The surface that this antibody Fv covers on bacterial beta-hydroxyacyl-ACP dehydratase, an enzyme of fatty acid synthesis, consists mainly of a beta strand, the loop that follows it and a second loop alongside. It offers backbone groups for hydrogen bonding, phenylalanines and prolines for nonpolar packing, and a run of positively charged arginines.

The target sequence is: MRFVFVDRVLDLEPGRAIETIKSVSASEDVFADHFPGFPILPGALIVEAFDQAARLLIAESHGFMRGGRLVRLTRAAFRRFVRPGDQLRVRCERRGEGWTVVAGATVDGERVATATLEYALEDGPADGFAGLARELRSVPAALARRVPA

The starting design is: VH: QVQLVQSGAEVKKPGSSVKVSCKASGGSVRTLIIGWVRQAPGQGLEWVGSVQPMIGKTNYARKFQGRVTITADKSSNIAYMELTSLRFEDTAVYYCARLEMHIPFGDPPRIHYTIDVWGQGTTVTVSS VL: QSALTQPPSASGSPGQSVTISCTGTYNYLGDGHSVSWYQQHAGKVPKLMIFETTERASGVPDRFSGSKSGNTASLTVSGLQAEDEADYYCSSWDETHEENVFGGGTKLTVL

Here is the predicted structure of the unmutated complex.
């Protein structure tokens, strides 16, 4: 079964930003195995949600002809643990001309985590996000573009 | 926004114990990382220890090992620091704090904790 | 003595720059270690100024800057103002013993 940390895309500005939401469930309370070398277990789910949201932004920004490969996580900060029942709202924003992404997560309007992720672009289909790409295409255009064009 | 409100000042005799409370609002103590820092009169800041209630982890500074117990009660949303076998040099202001965990991914990456919310402090005076 | 060594005092006139040093062993300030700086006005609770060696906390003016070279971290306050008069503490995390360590503090006086 594919492990997905994006339930819905709330907003997307190609080349600039994405906002997603994830409902945290009890089945996701074991996080240690998903990011080898990440030293803090409560943060692993959040960082994976950041990575998936950022890679969706990159793929959508390139018409799914190119994808992002995470090459560096330069910093992360965590103010609290998330728990089952939290609605994890993720916003990723591109900084500069490369694909450096500044990500933040909120629960009930309070920021709970931030990170900076750096990506290398890869040519070809964004095959690593096939399930998320199908989910993104199924979201109505009006819902996917809540920010004025 | 998380706020931390501490119990009032205490006057204690040597050899007794003190239990300082720290009530959280605007967040659940269960999901926080709560630390304790003290400051003796005219002196600098000194680490006492911390608790991470969600994962059941407690840490005590070596200086206080064996004399300090740090706990959290999620039902009341209160964290506690208890210091036993009090001495005159334990006279200090005791702060509870919310910690923020930072992972600056250098080579090697190293965890760092900062204090981004402070309680107002609780003065503990140890005197005969 | 503190594991991190700071000068006990520093001073400068309004508009000048002052640098406060924080020196420790490699295990506290060497490669990969982060330093935080806290400001404490008399009778007040401390406030985070700098984290991750160089990053300003939210709301901290850009005249406060942090750096580290070798086993010495520095807090520089440029364009000194009267409200900068306070005690300043450096801090690092001891991963071996899982505790914050603080410098002894530096009292900054604005002349």
């Amino acid at each position: 079964m594919r492990f997905v940390f994006v339930d819905r895309v709330l907003d997307l500005e190609p080349g600039r930003a994405i906002e997603t939401i994830k409902s945290v469930s009890a089945s996701e309370d074991v996080f240690a195995d998903h990011f080898p070398g990440f030293p803090i277990l409560p943060g692993a789910l959040i960082v994976e949600a950041f990575d998936q949201a950022a890679r969706l932004l990159i793929a959508e920004s390139h018409g799914f002809m190119r994808g992002g490969r995470l090459v560096r996580l330069t910093r992360a900060a965590f103010r609290r643990f998330v728990r089952p029942g939290d609605q994890l709202r993720v916003r990723c924003e591109r900084r500069g001309e490369g694909w450096t992404v500044v990500a933040g997560a909120t629960v009930d309007g309070e920021r709970v985590a931030t990170a900076t992720l750096e990506y290398a672009l890869e040519d070809g289909p964004a095959d690593g996000f096939a399930g998320l790409a199908r989910e993104l295409r199924s979201v109505p255009a009006a819902l996917a573009r809540r920010v004025p064009a | 926004q998380v706020q931390l409100v501490q119990s009032g000042a205490e006057v204690k005799k040597p050899g007794s114990s003190v239990k300082v409370s720290c009530k959280a609002s605007g967040g659940s103590v269960r999901t926080l990382i709560i630390g304790w820092v003290r400051q003796a009169p005219g002196q600098g800041l000194e680490w006492v220890g911390s608790v991470q209630p969600m994962i059941g982890k407690t840490n005590y500074a070596r200086k206080f090992q064996g004399r300090v117990t740090i706990t959290a009660d999620k039902s009341s949303n209160i964290a506690y620091m208890e210091l036993t076998s009090l001495r005159f040099e334990d006279t200090a202001v005791y702060y509870c704090a919310r910690l923020e965990m930072h992972i600056p991914f250098g080579d090697p990456p190293r965890i760092h904790y900062t204090i981004d919310v402070w309680g107002q402090g609780t003065t503990v005076t140890v005197s005969s | 003595q503190s594991a991190l060594t700071q000068p006990p005092s520093a001073s400068g006139s309004p508009g000048q720059s002052v640098t406060i040093s924080c020196t420790g062993t490699y295990n506290y300030l060497g490669d990969g270690h982060s330093v935080s700086w806290y400001q404490q006005h008399a009778g007040k609770v401390p406030k985070l100024m700098i984290f991750e060696t160089t990053e300003r906390a939210s709301g901290v003016p850009d005249r406060f800057s942090g750096s580290k070279s070798g086993n010495t971290a520095s807090l520089t306050v440029s364009g000194l103002q009267a409200e900068d008069e306070a005690d300043y503490y450096c801090s690092s995390w001891d991963e071996t013993h899982e505790e914050n360590v603080f410098g002894g503090g530096t009292k900054l006086t604005v002349l």

Numbering is sequential along each chain and does not follow an antibody scheme. Binder residues carry the label VH or VL, and residues without a label belong to the target. All structures and changes in binding described here come from computer prediction, and none is a laboratory measurement.

In the starting model, the third heavy-chain loop, CDR-H3, runs along the target strand, with the backbones of VH M101, VH I103 and VH F105 hydrogen bonded to those of F78, A76 and T74. CDR-H1 and CDR-H2 cover the loop around F81 and R83. VH E100 and VH D116 form salt bridges with R79, as VL E52 and VL E55 do with R75. Each candidate is made from the best design so far and compared with it.

The first candidate, VH F105L/I111G, ranks far lower than the starting design. Both positions are in CDR-H3, where the ring of VH F105 lies against F38, L73, T74 and R75, and VH I111 rests on P39. Leucine offers less surface than phenylalanine, while glycine removes a side chain and makes the loop more flexible. The altered binder cannot be placed reliably on the target, and this candidate alone does not separate the two effects.

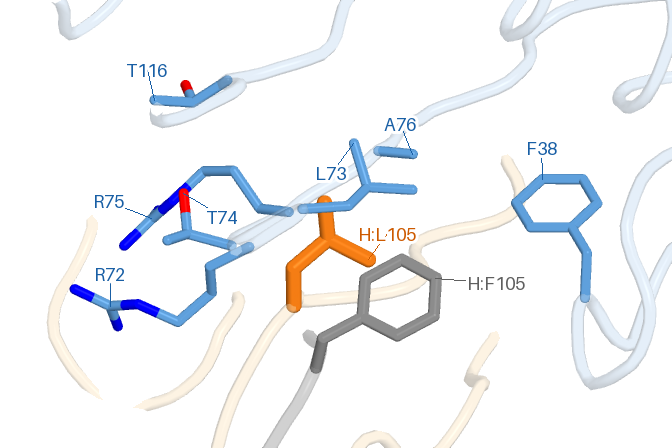
VH F105L near F38, L73, T74 and R75, with the variant laid onto the earlier pose, the old side chain in gray, the new one in orange and target residues in blue. Each close-up shows one of several predicted models, with close polar atoms joined by dashes; some don't hold up in repeat predictions, and the text doesn't count them.

With VH R98Y, the modelled interaction gets much weaker. This arginine at the base of CDR-H3 lies against R79, despite their like charges, and forms a salt bridge with E110. Tyrosine would relieve the repulsion but cannot keep the salt bridge, which may be the more valuable of the two. No dependable arrangement of the complex emerges to test that reading.

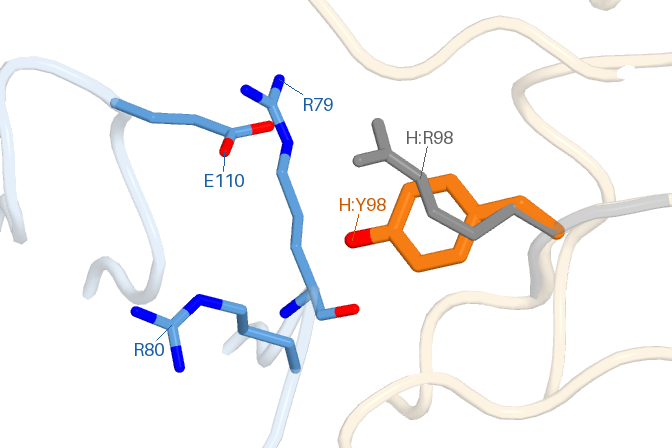
VH R98Y beside R79, R80 and E110, with the variant laid onto the earlier pose.

The substitution VH L32S is computed to be unfavorable. The leucine, in CDR-H1, only grazes R79 and R80, so its direct contacts do little to explain the result, and the position of the serine variant on the target is uncertain. A small polar residue may give the loop less internal support than leucine does.

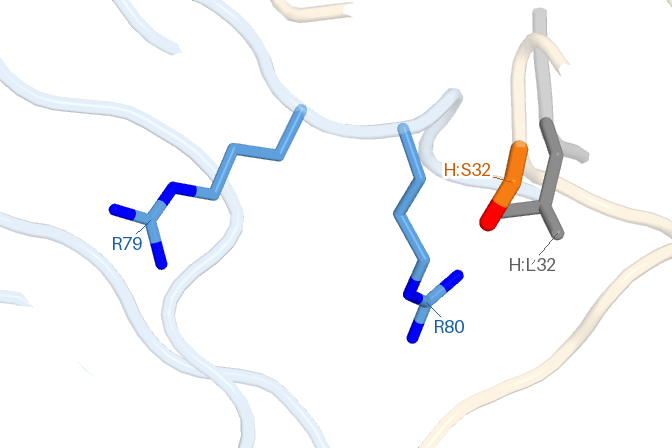
VH L32S with R79 and R80.

Next comes VH M101L, which ranks far lower. The methionine touches I40 with its side chain and pairs with F78 through its backbone, whereas the leucine variant has no trustworthy placement. Leucine is similarly nonpolar, but it is branched and less adaptable, and it may fit poorly in the interface as it stands in this design.

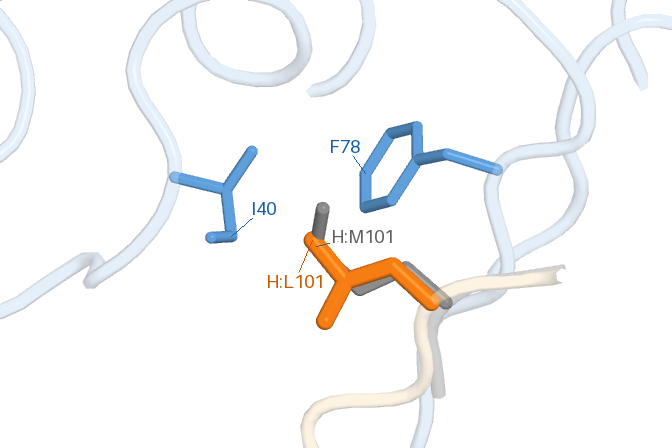
VH M101L near I40 and F78, with the variant superimposed on the earlier pose.

On its own, VH F105L makes the modelled interaction weaker. The prediction again leaves the new contacts unresolved, but a flat aromatic ring plausibly spans the surface from F38 to the strand better than leucine can. The loss is smaller than in the first candidate, which suggests that VH I111G adds a cost there. The starting design remains the best so far.

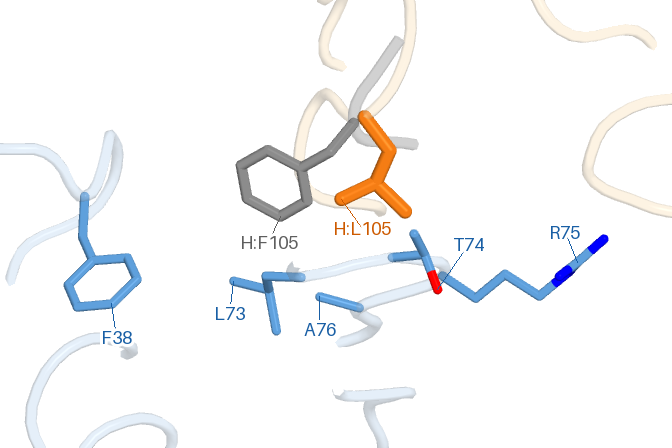
VH F105L with F38 and the strand from L73 to A76.

VH R30E is computed to be strongly favorable. The original arginine in CDR-H1 holds a positive charge close to R83, and glutamate forms a salt bridge with that same residue. Turning repulsion into attraction is the likely source of the gain, which comes even though VH I103 loses its packing against F38. This candidate becomes the best design so far, and VH E30 is carried forward.

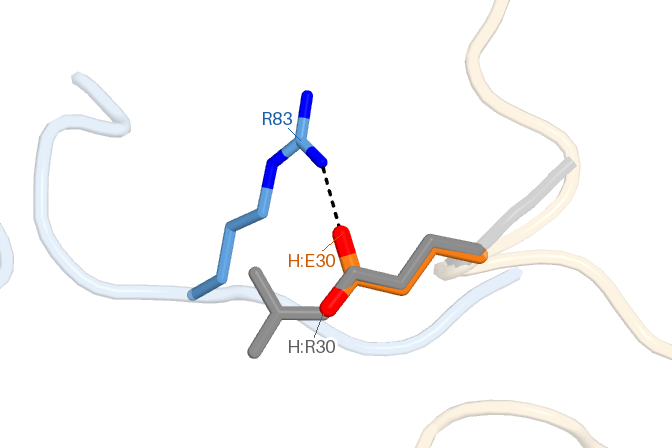
VH R30E and R83, with the old binder laid onto the new pose.

The ranking stays about the same with VH I55L. In the current model, this CDR-H2 isoleucine contacts F38 and F81. Leucine settles against P42 instead, while VH I33 picks up F81 and VH M101 picks up I40. The exchange of one set of nonpolar contacts for another seems to be an even trade, and isoleucine is kept.

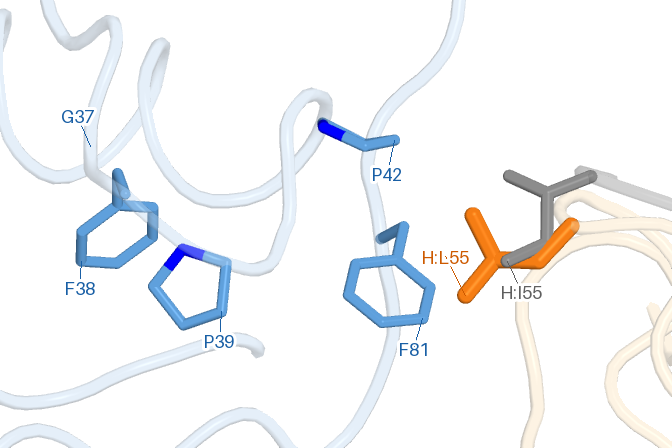
VH I55L among F38, P39, P42 and F81.

A candidate carrying VH T31R ranks far lower. The threonine in CDR-H1 nestles against R80, F81 and R83, and its backbone hydrogen bonds to that of F81. With arginine there, no convincing complex is predicted. A long, positive side chain probably suffers both crowding and repulsion in a site flanked by target arginines.

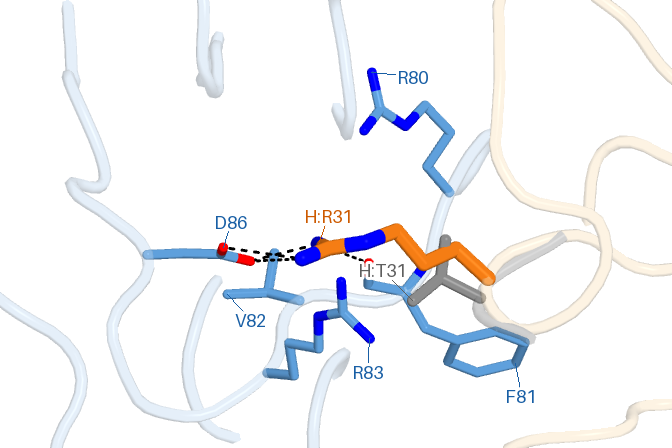
VH T31R with R80, F81, V82, R83 and D86.

VH E30D leaves the modelled interaction essentially unchanged. Aspartate is shorter by one methylene group, and the binder shifts on the target, but the salt bridge to R83 survives. The negative charge therefore appears to matter more than the exact reach of the side chain. Glutamate stays in the design.

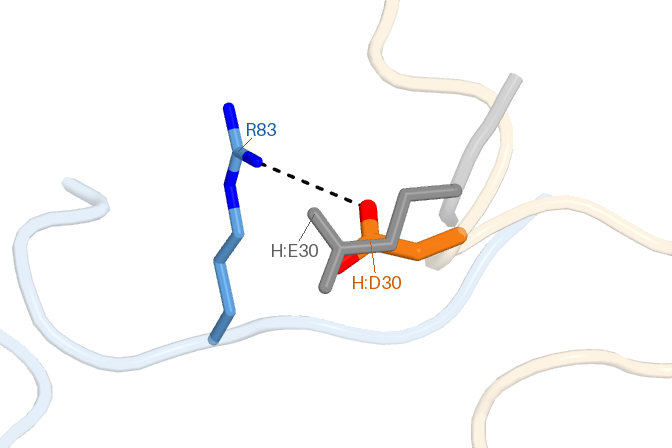
VH E30D beside R83.

Together, the substitutions VH M54I/H102R are computed to be unfavorable. Isoleucine in CDR-H2 still meets F81 and R83, as methionine does, and arginine in CDR-H3 still meets A77, as histidine does, although the binder moves. These unchanged partners do not explain the loss. Branching at VH position 54 or extra positive charge near an arginine-rich surface could each contribute, and neither is isolated here.

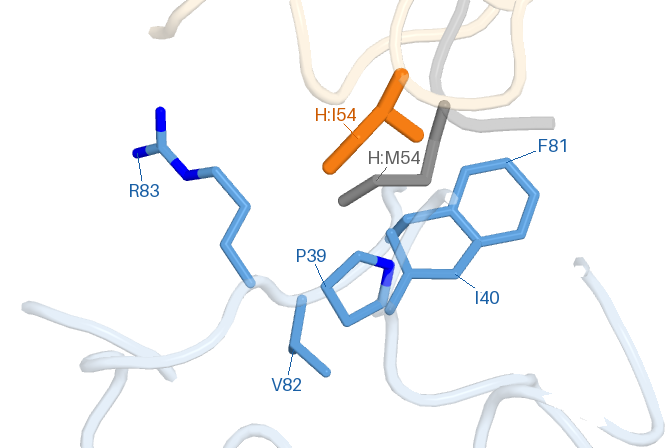
VH M54I with P39, I40, F81, V82 and R83.

With VH I33M, the modelled interaction gets stronger. Isoleucine at this CDR-H1 position only brushes F81, whereas methionine packs against both R79 and F81. Its longer, unbranched chain seems to reach surface that isoleucine cannot. The binder adjusts its position, and VH I103 gives up packing against F78. VH M33 joins VH E30 in the best design so far.

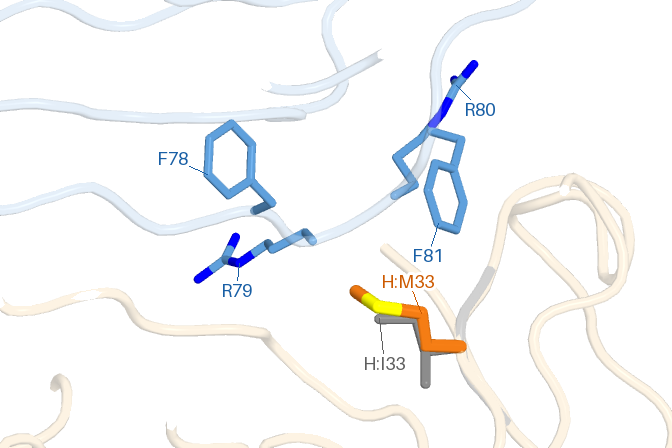
VH I33M next to F78, R79, R80 and F81.

VH M54V ranks far lower than that design. Methionine lies across both F81 and R83, but valine retains only F81, and nearby VH Q52 also loses its contact with F81. A short side chain that branches close to the backbone probably lacks the reach this site calls for. The earlier candidate containing VH M54I is consistent with a preference for methionine, although its second substitution clouds the comparison.

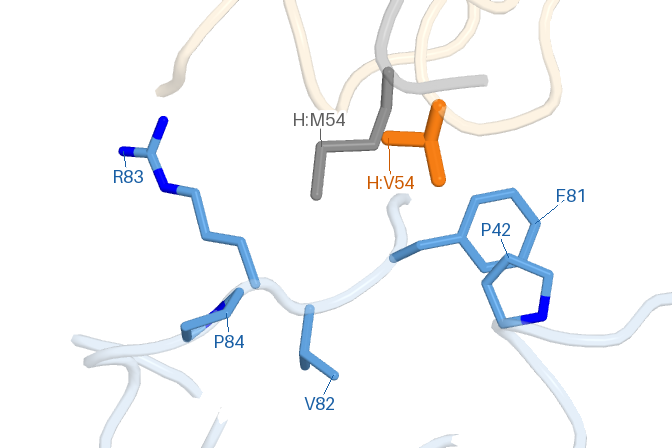
VH M54V with P42, F81, V82, R83 and P84.

Made in the design that carries VH E30 and VH M33, VH F105L is computed to be unfavorable. This time the new contacts can be read. Leucine keeps the packing against T74 but loses F38, L73 and R75, along with the backbone hydrogen bond to T74. A new contact between VH I103 and L41 does not make up the difference. The ring apparently both covers the surface and holds this part of CDR-H3 against the strand.

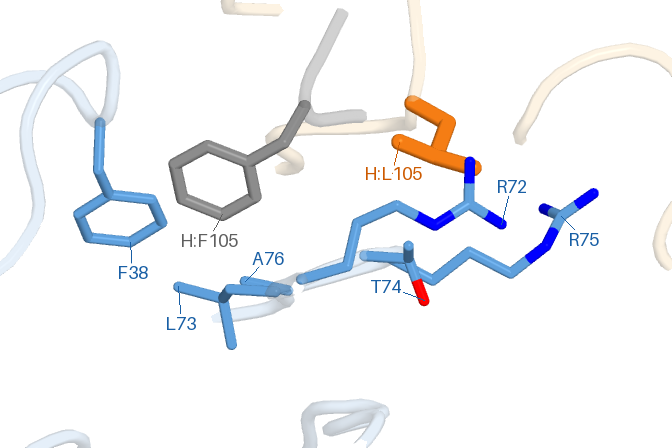
VH F105L with F38 and target residues R72 to A76.

The double substitution VH S28A/P104N ranks higher. Neither position makes much direct contact: serine and alanine alike skim R83 from CDR-H1, and in CDR-H3 the proline lightly touches T74 and R75 while asparagine lightly touches only T74. The larger changes lie elsewhere. VH M101 gains packing against P39, VH I103 against F78 and VH F105 against A76, while VH T31 and VH M33 lose theirs against F81, and VH M54 against R83. Removing the constraint of proline may let CDR-H3 settle more closely, but the alanine could also contribute, and the gain belongs to the pair. Both are carried forward.

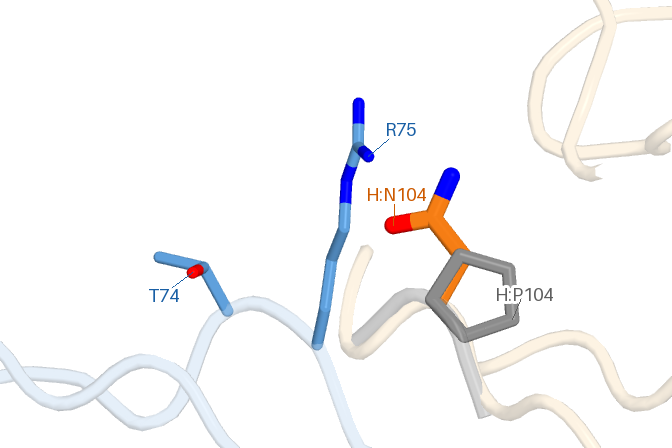
VH P104N beside T74 and R75.

In this new background, VH M101L is computed to be roughly neutral. Leucine keeps the backbone hydrogen bond to F78 and trades the methionine's contacts with P39 and I40 for P42. Meanwhile VH I55 comes against I40, and VH P109 against F38. The same substitution is very costly in the starting design, so its effect seems to depend on whether the surrounding interface can accommodate it. Methionine is retained.

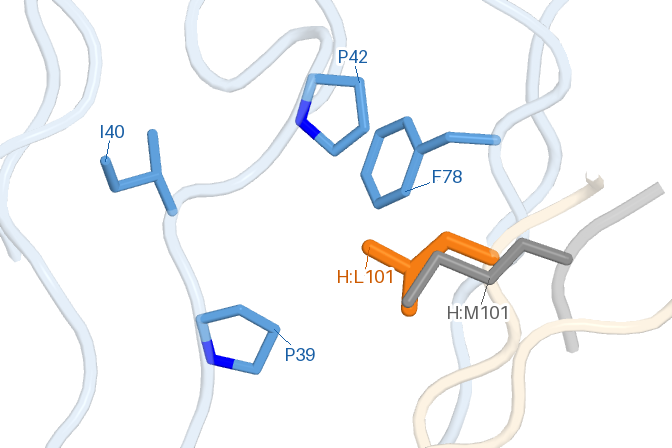
VH M101L among P39, I40, P42 and F78.

VH G56D makes little difference to the ranking. Neither glycine nor aspartate at this CDR-H2 position has a lasting contact with the target. Elsewhere, VH M33 regains F81 and VH M54 reaches F31 and R83, while VH M101 lets go of P39 and I40. An added negative charge without a partner appears to bring no benefit, and the substitution is not adopted.

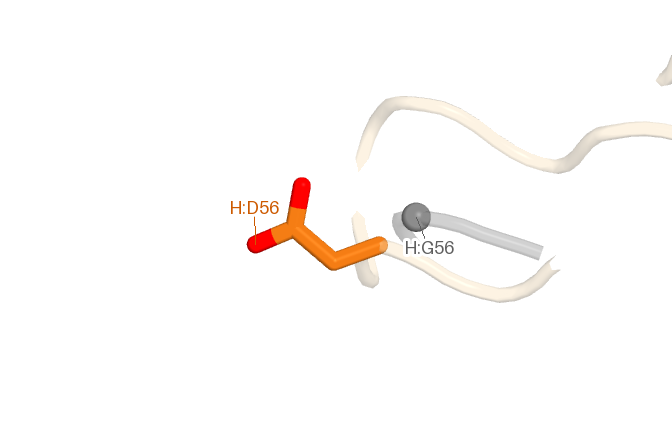
VH G56D, with no target residue close enough to be drawn.

On the light chain, VL H33K leaves the modelled interaction about as strong as before. This CDR-L1 position makes no persistent contact as either histidine or lysine, which probably explains its tolerance. VH M54 recovers R83 and VH M101 loses P39, with no evident net effect, so histidine stays.

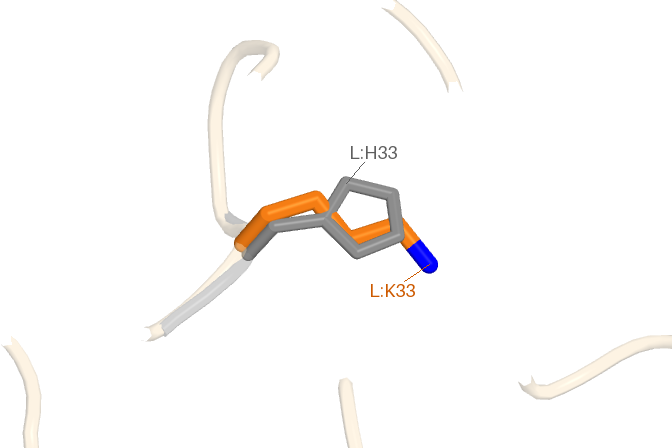
VL H33K, with the old binder laid onto the new pose and no target residue near enough to show.

The best design overall carries VH S28A/R30E/I33M/P104N and an unchanged VL. It ranks far higher than the starting design, and its interface is predicted with confidence.

Its sequence is: VH: QVQLVQSGAEVKKPGSSVKVSCKASGGAVETLMIGWVRQAPGQGLEWVGSVQPMIGKTNYARKFQGRVTITADKSSNIAYMELTSLRFEDTAVYYCARLEMHINFGDPPRIHYTIDVWGQGTTVTVSS VL: QSALTQPPSASGSPGQSVTISCTGTYNYLGDGHSVSWYQQHAGKVPKLMIFETTERASGVPDRFSGSKSGNTASLTVSGLQAEDEADYYCSSWDETHEENVFGGGTKLTVL

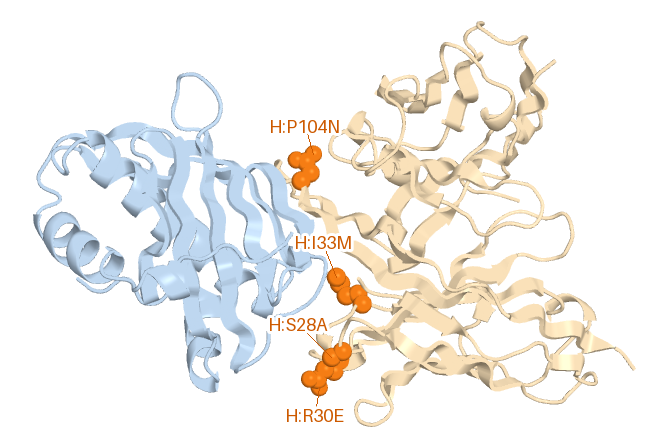
The whole final complex, with the target in pale blue, the binder in pale orange and the side chains that differ from the start as orange spheres.

The predictions favor a binder that pairs its backbone with the target's and answers the surrounding arginines with well-placed acids. VH M101, VH I103 and VH F105 make the backbone pairing at F78, A76 and T74, and VH T31 continues it at F81. Glutamate or aspartate suits VH position 30, opposite R83, and the change there from arginine to glutamate gives the largest predicted gain. VH E100 and VH D116 engage R79, and VL E52 engages R75, although no candidate tests these residues.

For packing, the predictions favor an aromatic ring at VH position 105, against F38 and the strand, and long, flexible methionines at VH positions 33 and 54, near R79 and F81. Leucine is tolerated at VH position 55, and at VH position 101 only in the improved background. The changes to avoid are positive charge at VH positions 30 and 31, serine in place of VH L32, and smaller branched side chains at VH positions 54 and 105. VH I111, resting on P39, is probably best kept too. Charge has to be judged site by site: VH R98 is preferred to tyrosine even beside R79, and an added acid is predicted to help where it meets a target arginine directly.